# Substitutions in a nanobody against Imm1

How does a binder grip a surface where hydrophobic side chains lie among carboxylates? It must cover the nonpolar patches without stranding nearby charges away from water. That is the problem posed by immunity protein Imm1, from Bacillota, whose sequence here may represent a single domain.

Target sequence: MFINDLNCCHEYSDYEEYEQQIRQILYAGQDNEIHLYHEESTDDPCTLSILVKGRQAVVNYFSEDNEEIFASIGDLGREDDFRWQIGGNDYSVAGYQILSIEKALQCASAFFHTQEKPSCIEWEEL

Starting nanobody: QVQLVETGGGLVQAGGSLRLSCVASGGFSLVRFVGWFRQAPGKERDFVAGIFLKSGRTYYQDSVKGRFTISRDNAKNTVYLQMNSLKPEDTAVYYCKADIESEYNILSVYPVWGRGTLVTVSS

Backbone model:
Amino acid sequence: MFINDLNCCHEYSDYEEYEQQIRQILYAGQDNEIHLYHEESTDDPCTLSILVKGRQAVVNYFSEDNEEIFASIGDLGREDDFRWQIGGNDYSVAGYQILSIEKALQCASAFFHTQEKPSCIEWEEL
Amino acid sequence: QVQLVETGGGLVQAGGSLRLSCVASGGFSLVRFVGWFRQAPGKERDFVAGIFLKSGRTYYQDSVKGRFTISRDNAKNTVYLQMNSLKPEDTAVYYCKADIESEYNILSVYPVWGRGTLVTVSS
């Protein structure tokens, strides 16, 4: 499983090393953009993407070849819009998409084991 | 350029019903989620019900489950809130919110709010 963030890209075959690295990135207190995927042999592998802002995250799932795209569903009571600047890019984020970094870690853990869309959260198909 | 207009508010006795409408000028083609929120005097604005327009999946605050129903009419670009068995504690200004996908970035979403419609439930 590859972890590709704003700082580096490394492959992890051991779950405990992978989990430790994702945890370190998510809890660093720094904004980040993280892409998790199993293979580099295709242009568009199944990918779990995580935007991190403080202790908040937005998670997206891309199926192989981007045939299907999903966005995280968090707390529907969050009515504020958020403008996040991450890696020199601007994002408009709806409040309902926002998860805790703890929940994002659960998504990353599930994705390592299944390489499928995590079932620990609800998803909006795009 | 999406604008939302709520209608259907008014005065009703406890146990009565109202149907709120949220009409989107410019249509729903980029709208991902429509939510109804309410604000009672001196209170924070709270989520009531919502619908994801692609899947049709609906969500409700616990206090309105079984009494309120959110629905969509695709032909009219309208989202409805059917409110049955109304109680005085349902008295609030009801707001429609649409979360709209950017034309340039499918991962970018921004809100538009309606002006609100007043619902008063008398005892």

All structures and binding effects described here come from structure prediction, not from experiments. Numbering is sequential along each chain and follows no antibody scheme.

Initially, the nanobody's F33, F47 and F52 cover target L76 and its surroundings, while its R32, R45 and R57 pair with target E124, E79 and E122, respectively. CDR3 runs alongside the target strand containing S92. Each round is compared with the baseline, the best design so far.

## Round 1: L107K+S108G

With L107K+S108G in CDR3, computed binding goes down. Binder L107 rests against target F62, whereas lysine only grazes target R83. Position 108 makes little contact as either serine or glycine. Lost hydrophobic packing is a plausible cause, but the substitutions cannot be judged separately. Binder D99 also ends up near the like-charged target D81.

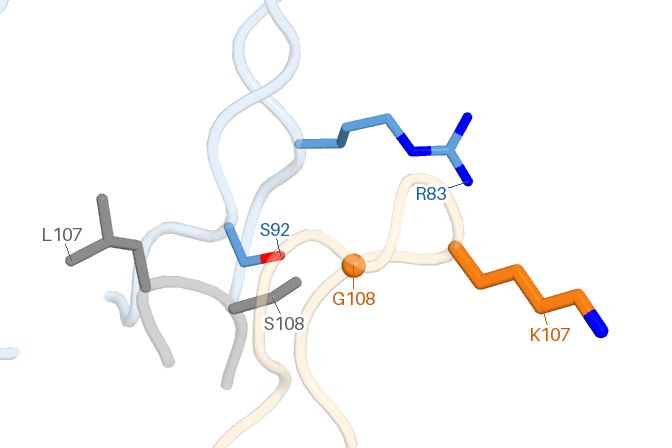
L107K+S108G near target R83 and S92, with the old binder overlaid on the new pose, old side chains gray, new ones orange and target residues blue. Each close-up shows one of several predicted models, with close polar atoms joined by dashes; a bond that most other predictions lack is treated as absent in the text.

## Round 2: F52N+L107N

F52N+L107N sends computed binding sharply down, and the model cannot place the nanobody reliably. In the baseline, CDR2's F52 nestles among target I73, L76, Y96 and E124, while CDR3's L107 meets target F62. Small polar amides probably cover these surfaces poorly, though either substitution could be responsible.

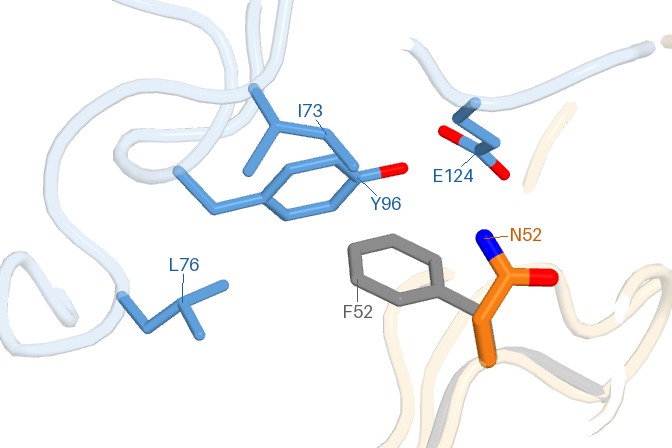
F52N overlaid on the earlier pose, with target I73, L76, Y96 and E124.

## Round 3: V109Y

Computed binding drops steeply with V109Y. This CDR3 valine touches target A94 and forms a backbone hydrogen bond with target S92. Tyrosine keeps A94, reaches target Y96 and Q97, and hydrogen-bonds to target E124. However, the S92 bond disappears, as does binder R32's salt bridge to E124. The larger ring seems to displace interactions worth more than those it adds.

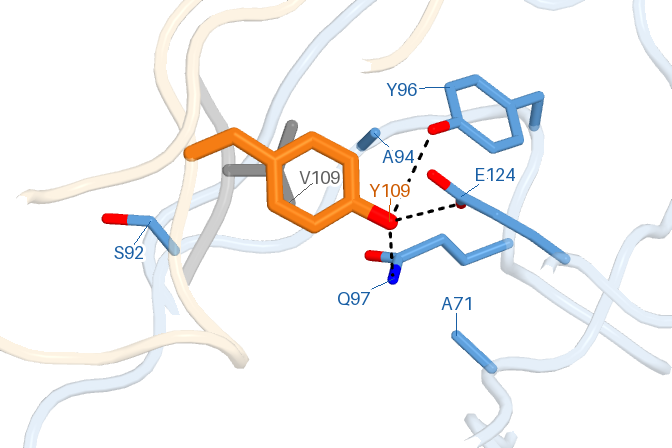
V109Y among target A71, S92, A94, Y96, Q97 and E124.

## Round 4: R32E

R32E in CDR1 takes computed binding far down and leaves the pose uncertain. The arginine lies against target L126 and forms a salt bridge with target E124. Reversing its charge presumably turns attraction into repulsion.

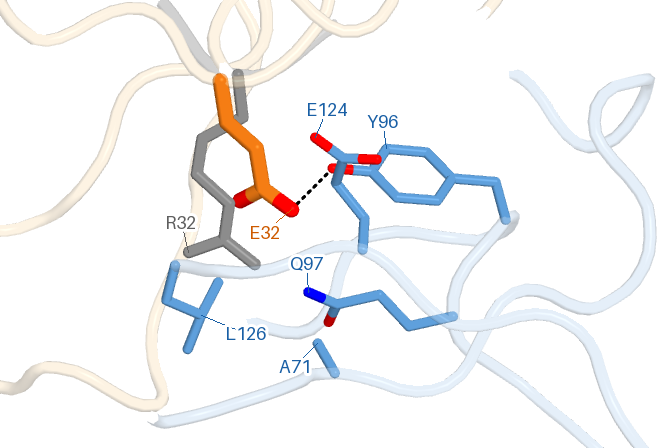
R32E with target A71, Y96, Q97, E124 and L126.

## Round 5: L107F+P111S

Computed binding goes up with L107F+P111S, both in CDR3. Where leucine touches only target F62, phenylalanine also reaches target N60 and I69. Proline merely rests against target D81, but serine hydrogen-bonds to it through the backbone. Either could help, and together they come out ahead even though binder K97 loses hold of target E79. This pair enters the baseline.

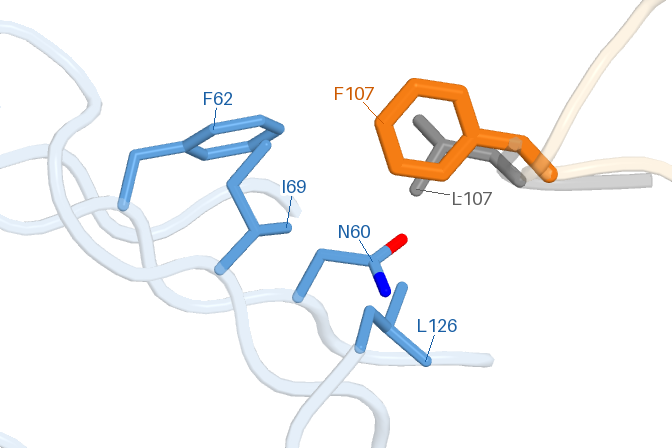
L107F with target N60, F62, I69 and L126.

## Round 6: F52Y

After F52Y, computed binding falls a long way, and no dependable pose emerges. Only a hydroxyl is added to the ring lying among target I73, L76, Y96 and E124. The pocket may lack room for it, or a partner to replace the water it must shed.

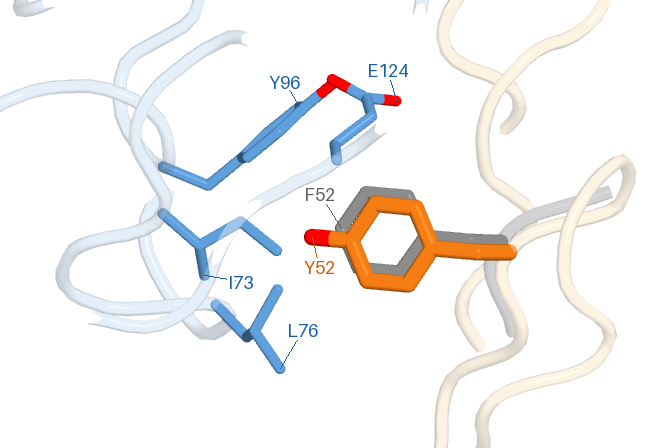
F52Y beside target I73, L76, Y96 and E124.

## Round 7: D99S

D99S in CDR3 raises computed binding. Aspartate packs against target Y96, which serine hardly reaches. Meanwhile, binder K97 regains its hydrogen bond to the backbone of target E79, and binder S111 adds one to target D81, although binder S108 loses its bond to target S92. Removing negative charge near an acidic surface may explain the net gain. The baseline keeps D99S.

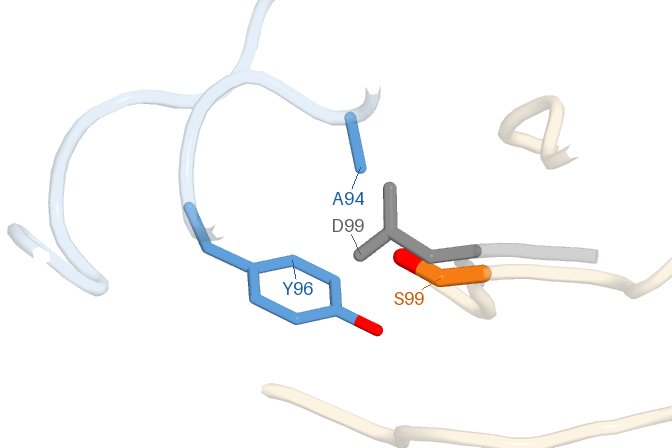
D99S near target A94 and Y96.

## Round 8: F107R+S111K

F107R+S111K brings computed binding down heavily. Arginine leaves the hydrophobic patch of target F62, I69 and L126, forming a salt bridge with target E33 and hydrogen bonds with target S49 and N60. Lysine pairs with target D80 and keeps the backbone bond to target D81, but loses serine's additional bond there. The new salt bridges apparently fail to repay these losses, though neither substitution is isolated.

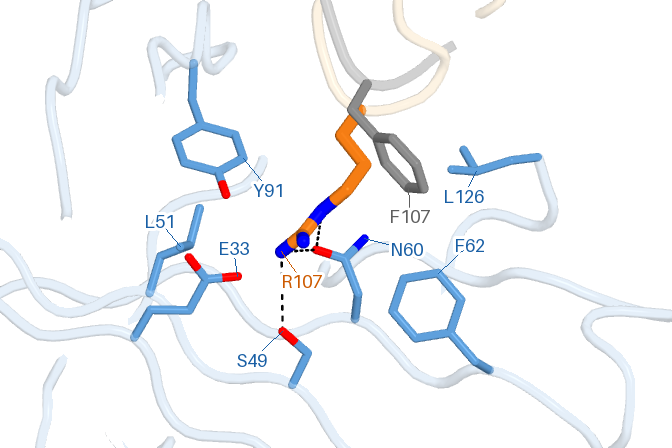
F107R with target E33, S49, L51, N60, F62, Y91 and L126.

## Round 9: E103G

Computed binding holds about level with E103G. Neither residue at this CDR3 position makes lasting contact with the target. Binder S108 recovers its bond to target S92 without evident benefit, and the baseline stays.

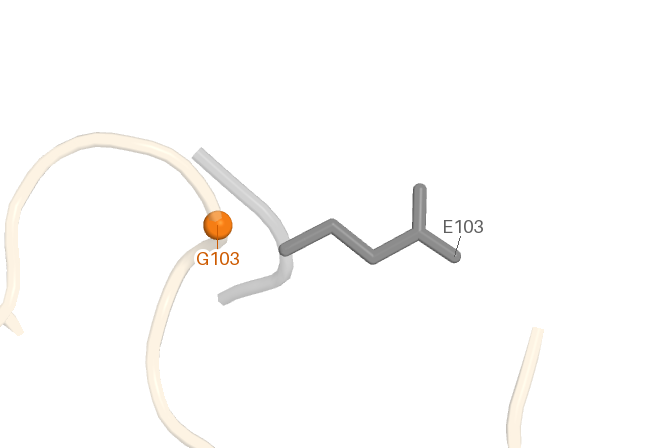
E103G, with no target residue close enough to draw.

## Round 10: L30G

L30G leaves computed binding essentially unchanged and is not adopted. This CDR1 position has no steady contact before or after, so removing the side chain probably costs the interface little.

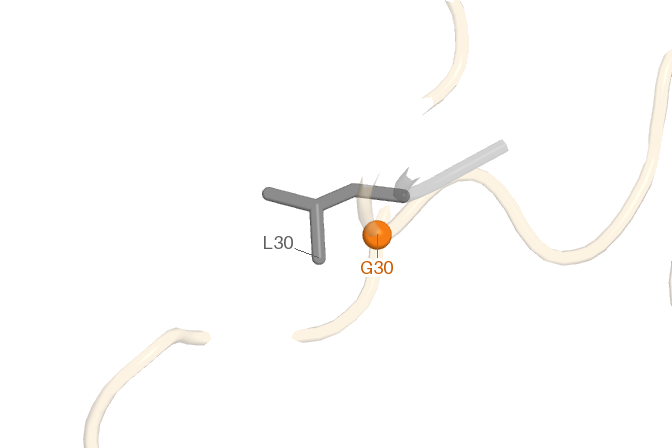
L30G, with no target residue within drawing range.

## Round 11: F52L

With F52L, computed binding declines. Leucine still touches target I73 and E124 but loses target L76 and Y96. Hydrophobicity alone seems insufficient: considered alongside tyrosine, this result suggests a pocket fitted to a flat, unsubstituted ring.

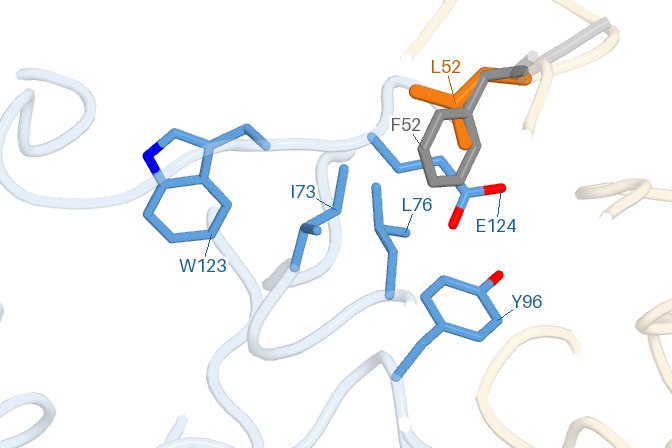
F52L with target I73, L76, Y96, W123 and E124.

## Round 12: E101R

Computed binding rises with E101R in CDR3, which joins the baseline. Neither side chain touches the target consistently, and the only addition is binder Y59 packing against target I73. Direct contacts offer little explanation. Longer-range attraction to the acidic target is possible, but remains an inference.

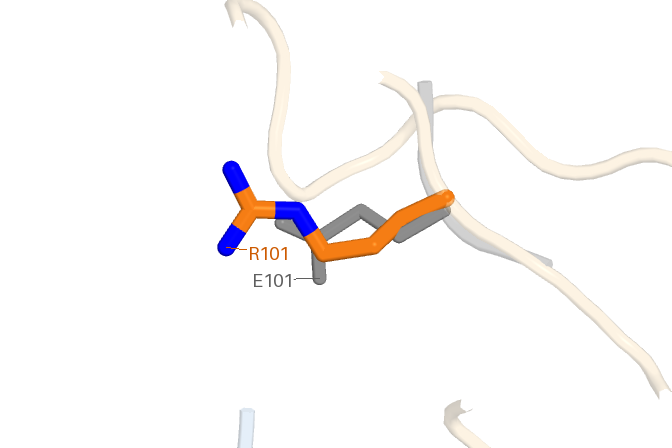
E101R, with no target residue near enough to show.

## Round 13: F52Y

On the updated baseline, F52Y again drives computed binding far down. Phenylalanine's seat among target I73, L76, Y96 and E124 gives way to an uncertain pose. The intervening CDR3 substitutions evidently do not make the hydroxyl tolerable.

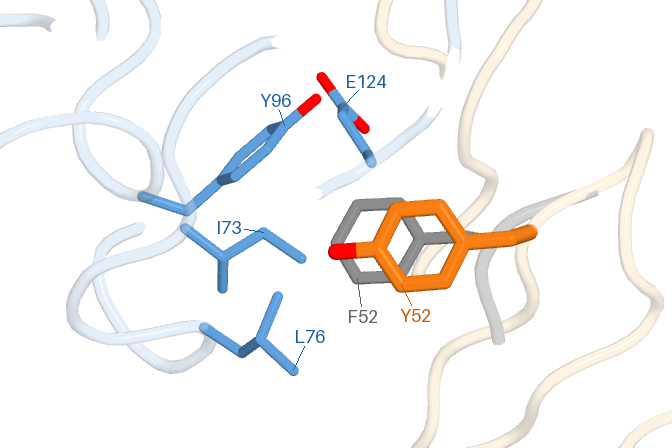
F52Y with target I73, L76, Y96 and E124.

## Round 14: R57N

R57N in CDR2 hardly moves computed binding, so the baseline retains arginine. Its salt bridge to target E122 vanishes, and asparagine finds no regular partner. An ion pair may be worth little when water can solvate the separated charges equally well.

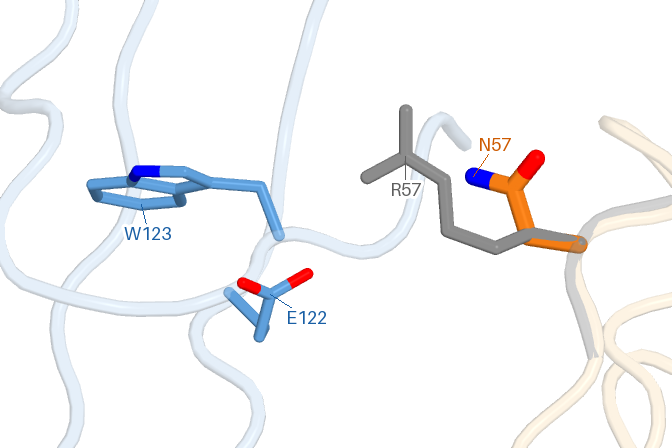
R57N near target E122 and W123.

## Round 15: K54W

Computed binding goes down with K54W in CDR2. Lysine lies along target E125 and L126 and hydrogen-bonds to the backbone of L126, the chain's last residue. Tryptophan only brushes E125, and binder Y59 loses packing against target I73 and E122. A flexible, positive side chain probably suits this acidic end better than a rigid ring.

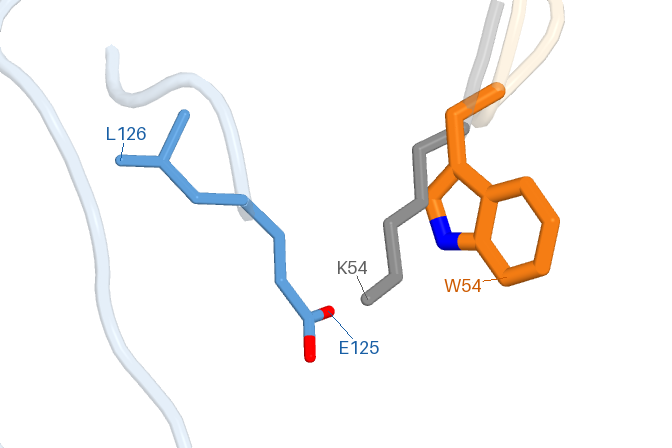
K54W beside target E125 and L126.

## Round 16: S111P

Restoring proline with S111P sends computed binding steeply down. Lacking both a backbone NH and a hydroxyl, proline replaces serine's hydrogen bonds to target D81 with simple packing. Binder V109 also loses its backbone bond to target S92, and a new salt bridge from binder K97 to D81 does not compensate. This reversal isolates serine's value in the current baseline.

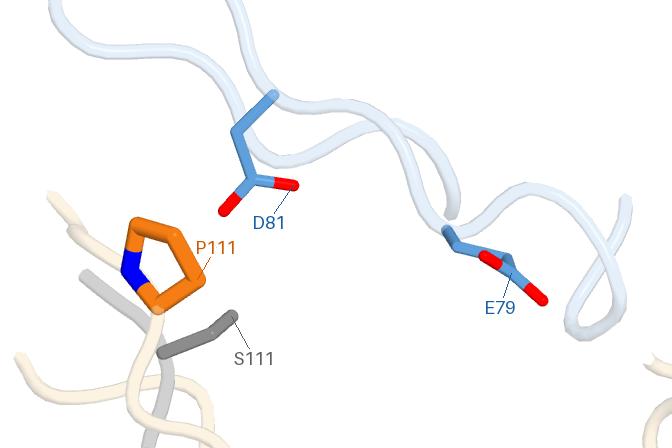
S111P with target E79 and D81.

## What Imm1 wants from a binder

The best design carries D99S+E101R+L107F+S111, the last arising from P111S. Its computed binding is far above that of the start, with a confidently modelled interface.

Final nanobody: QVQLVETGGGLVQAGGSLRLSCVASGGFSLVRFVGWFRQAPGKERDFVAGIFLKSGRTYYQDSVKGRFTISRDNAKNTVYLQMNSLKPEDTAVYYCKASIRSEYNIFSVYSVWGRGTLVTVSS

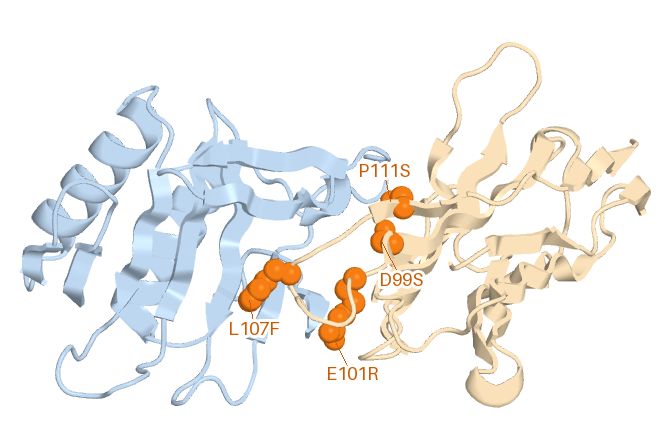
The final complex, with Imm1 pale blue, the nanobody pale orange and substituted side chains as orange spheres.

The predictions favor phenylalanine at binder position 52, against target I73, L76 and Y96. They also support phenylalanine at 107, over target F62 and I69, although that position never changes alone. Binder F33, F37, F47, R45, Y59 and W113 provide further contacts but are untested.

Along CDR3, the preference is for compact valine at 109, beside target S92, and hydrogen-bonding serine at 111, facing target D81. Binder R32 and K54 suit the target's acidic end, and serine at 99 and arginine at 101 outperform the original acids. Positions 30, 57 and 103 tolerate the substitutions tried.

The predictions argue against tyrosine or leucine at 52, bulky rings at 54 or 109, glutamate at 32, proline at 111, and giving up hydrophobic packing for new salt bridges.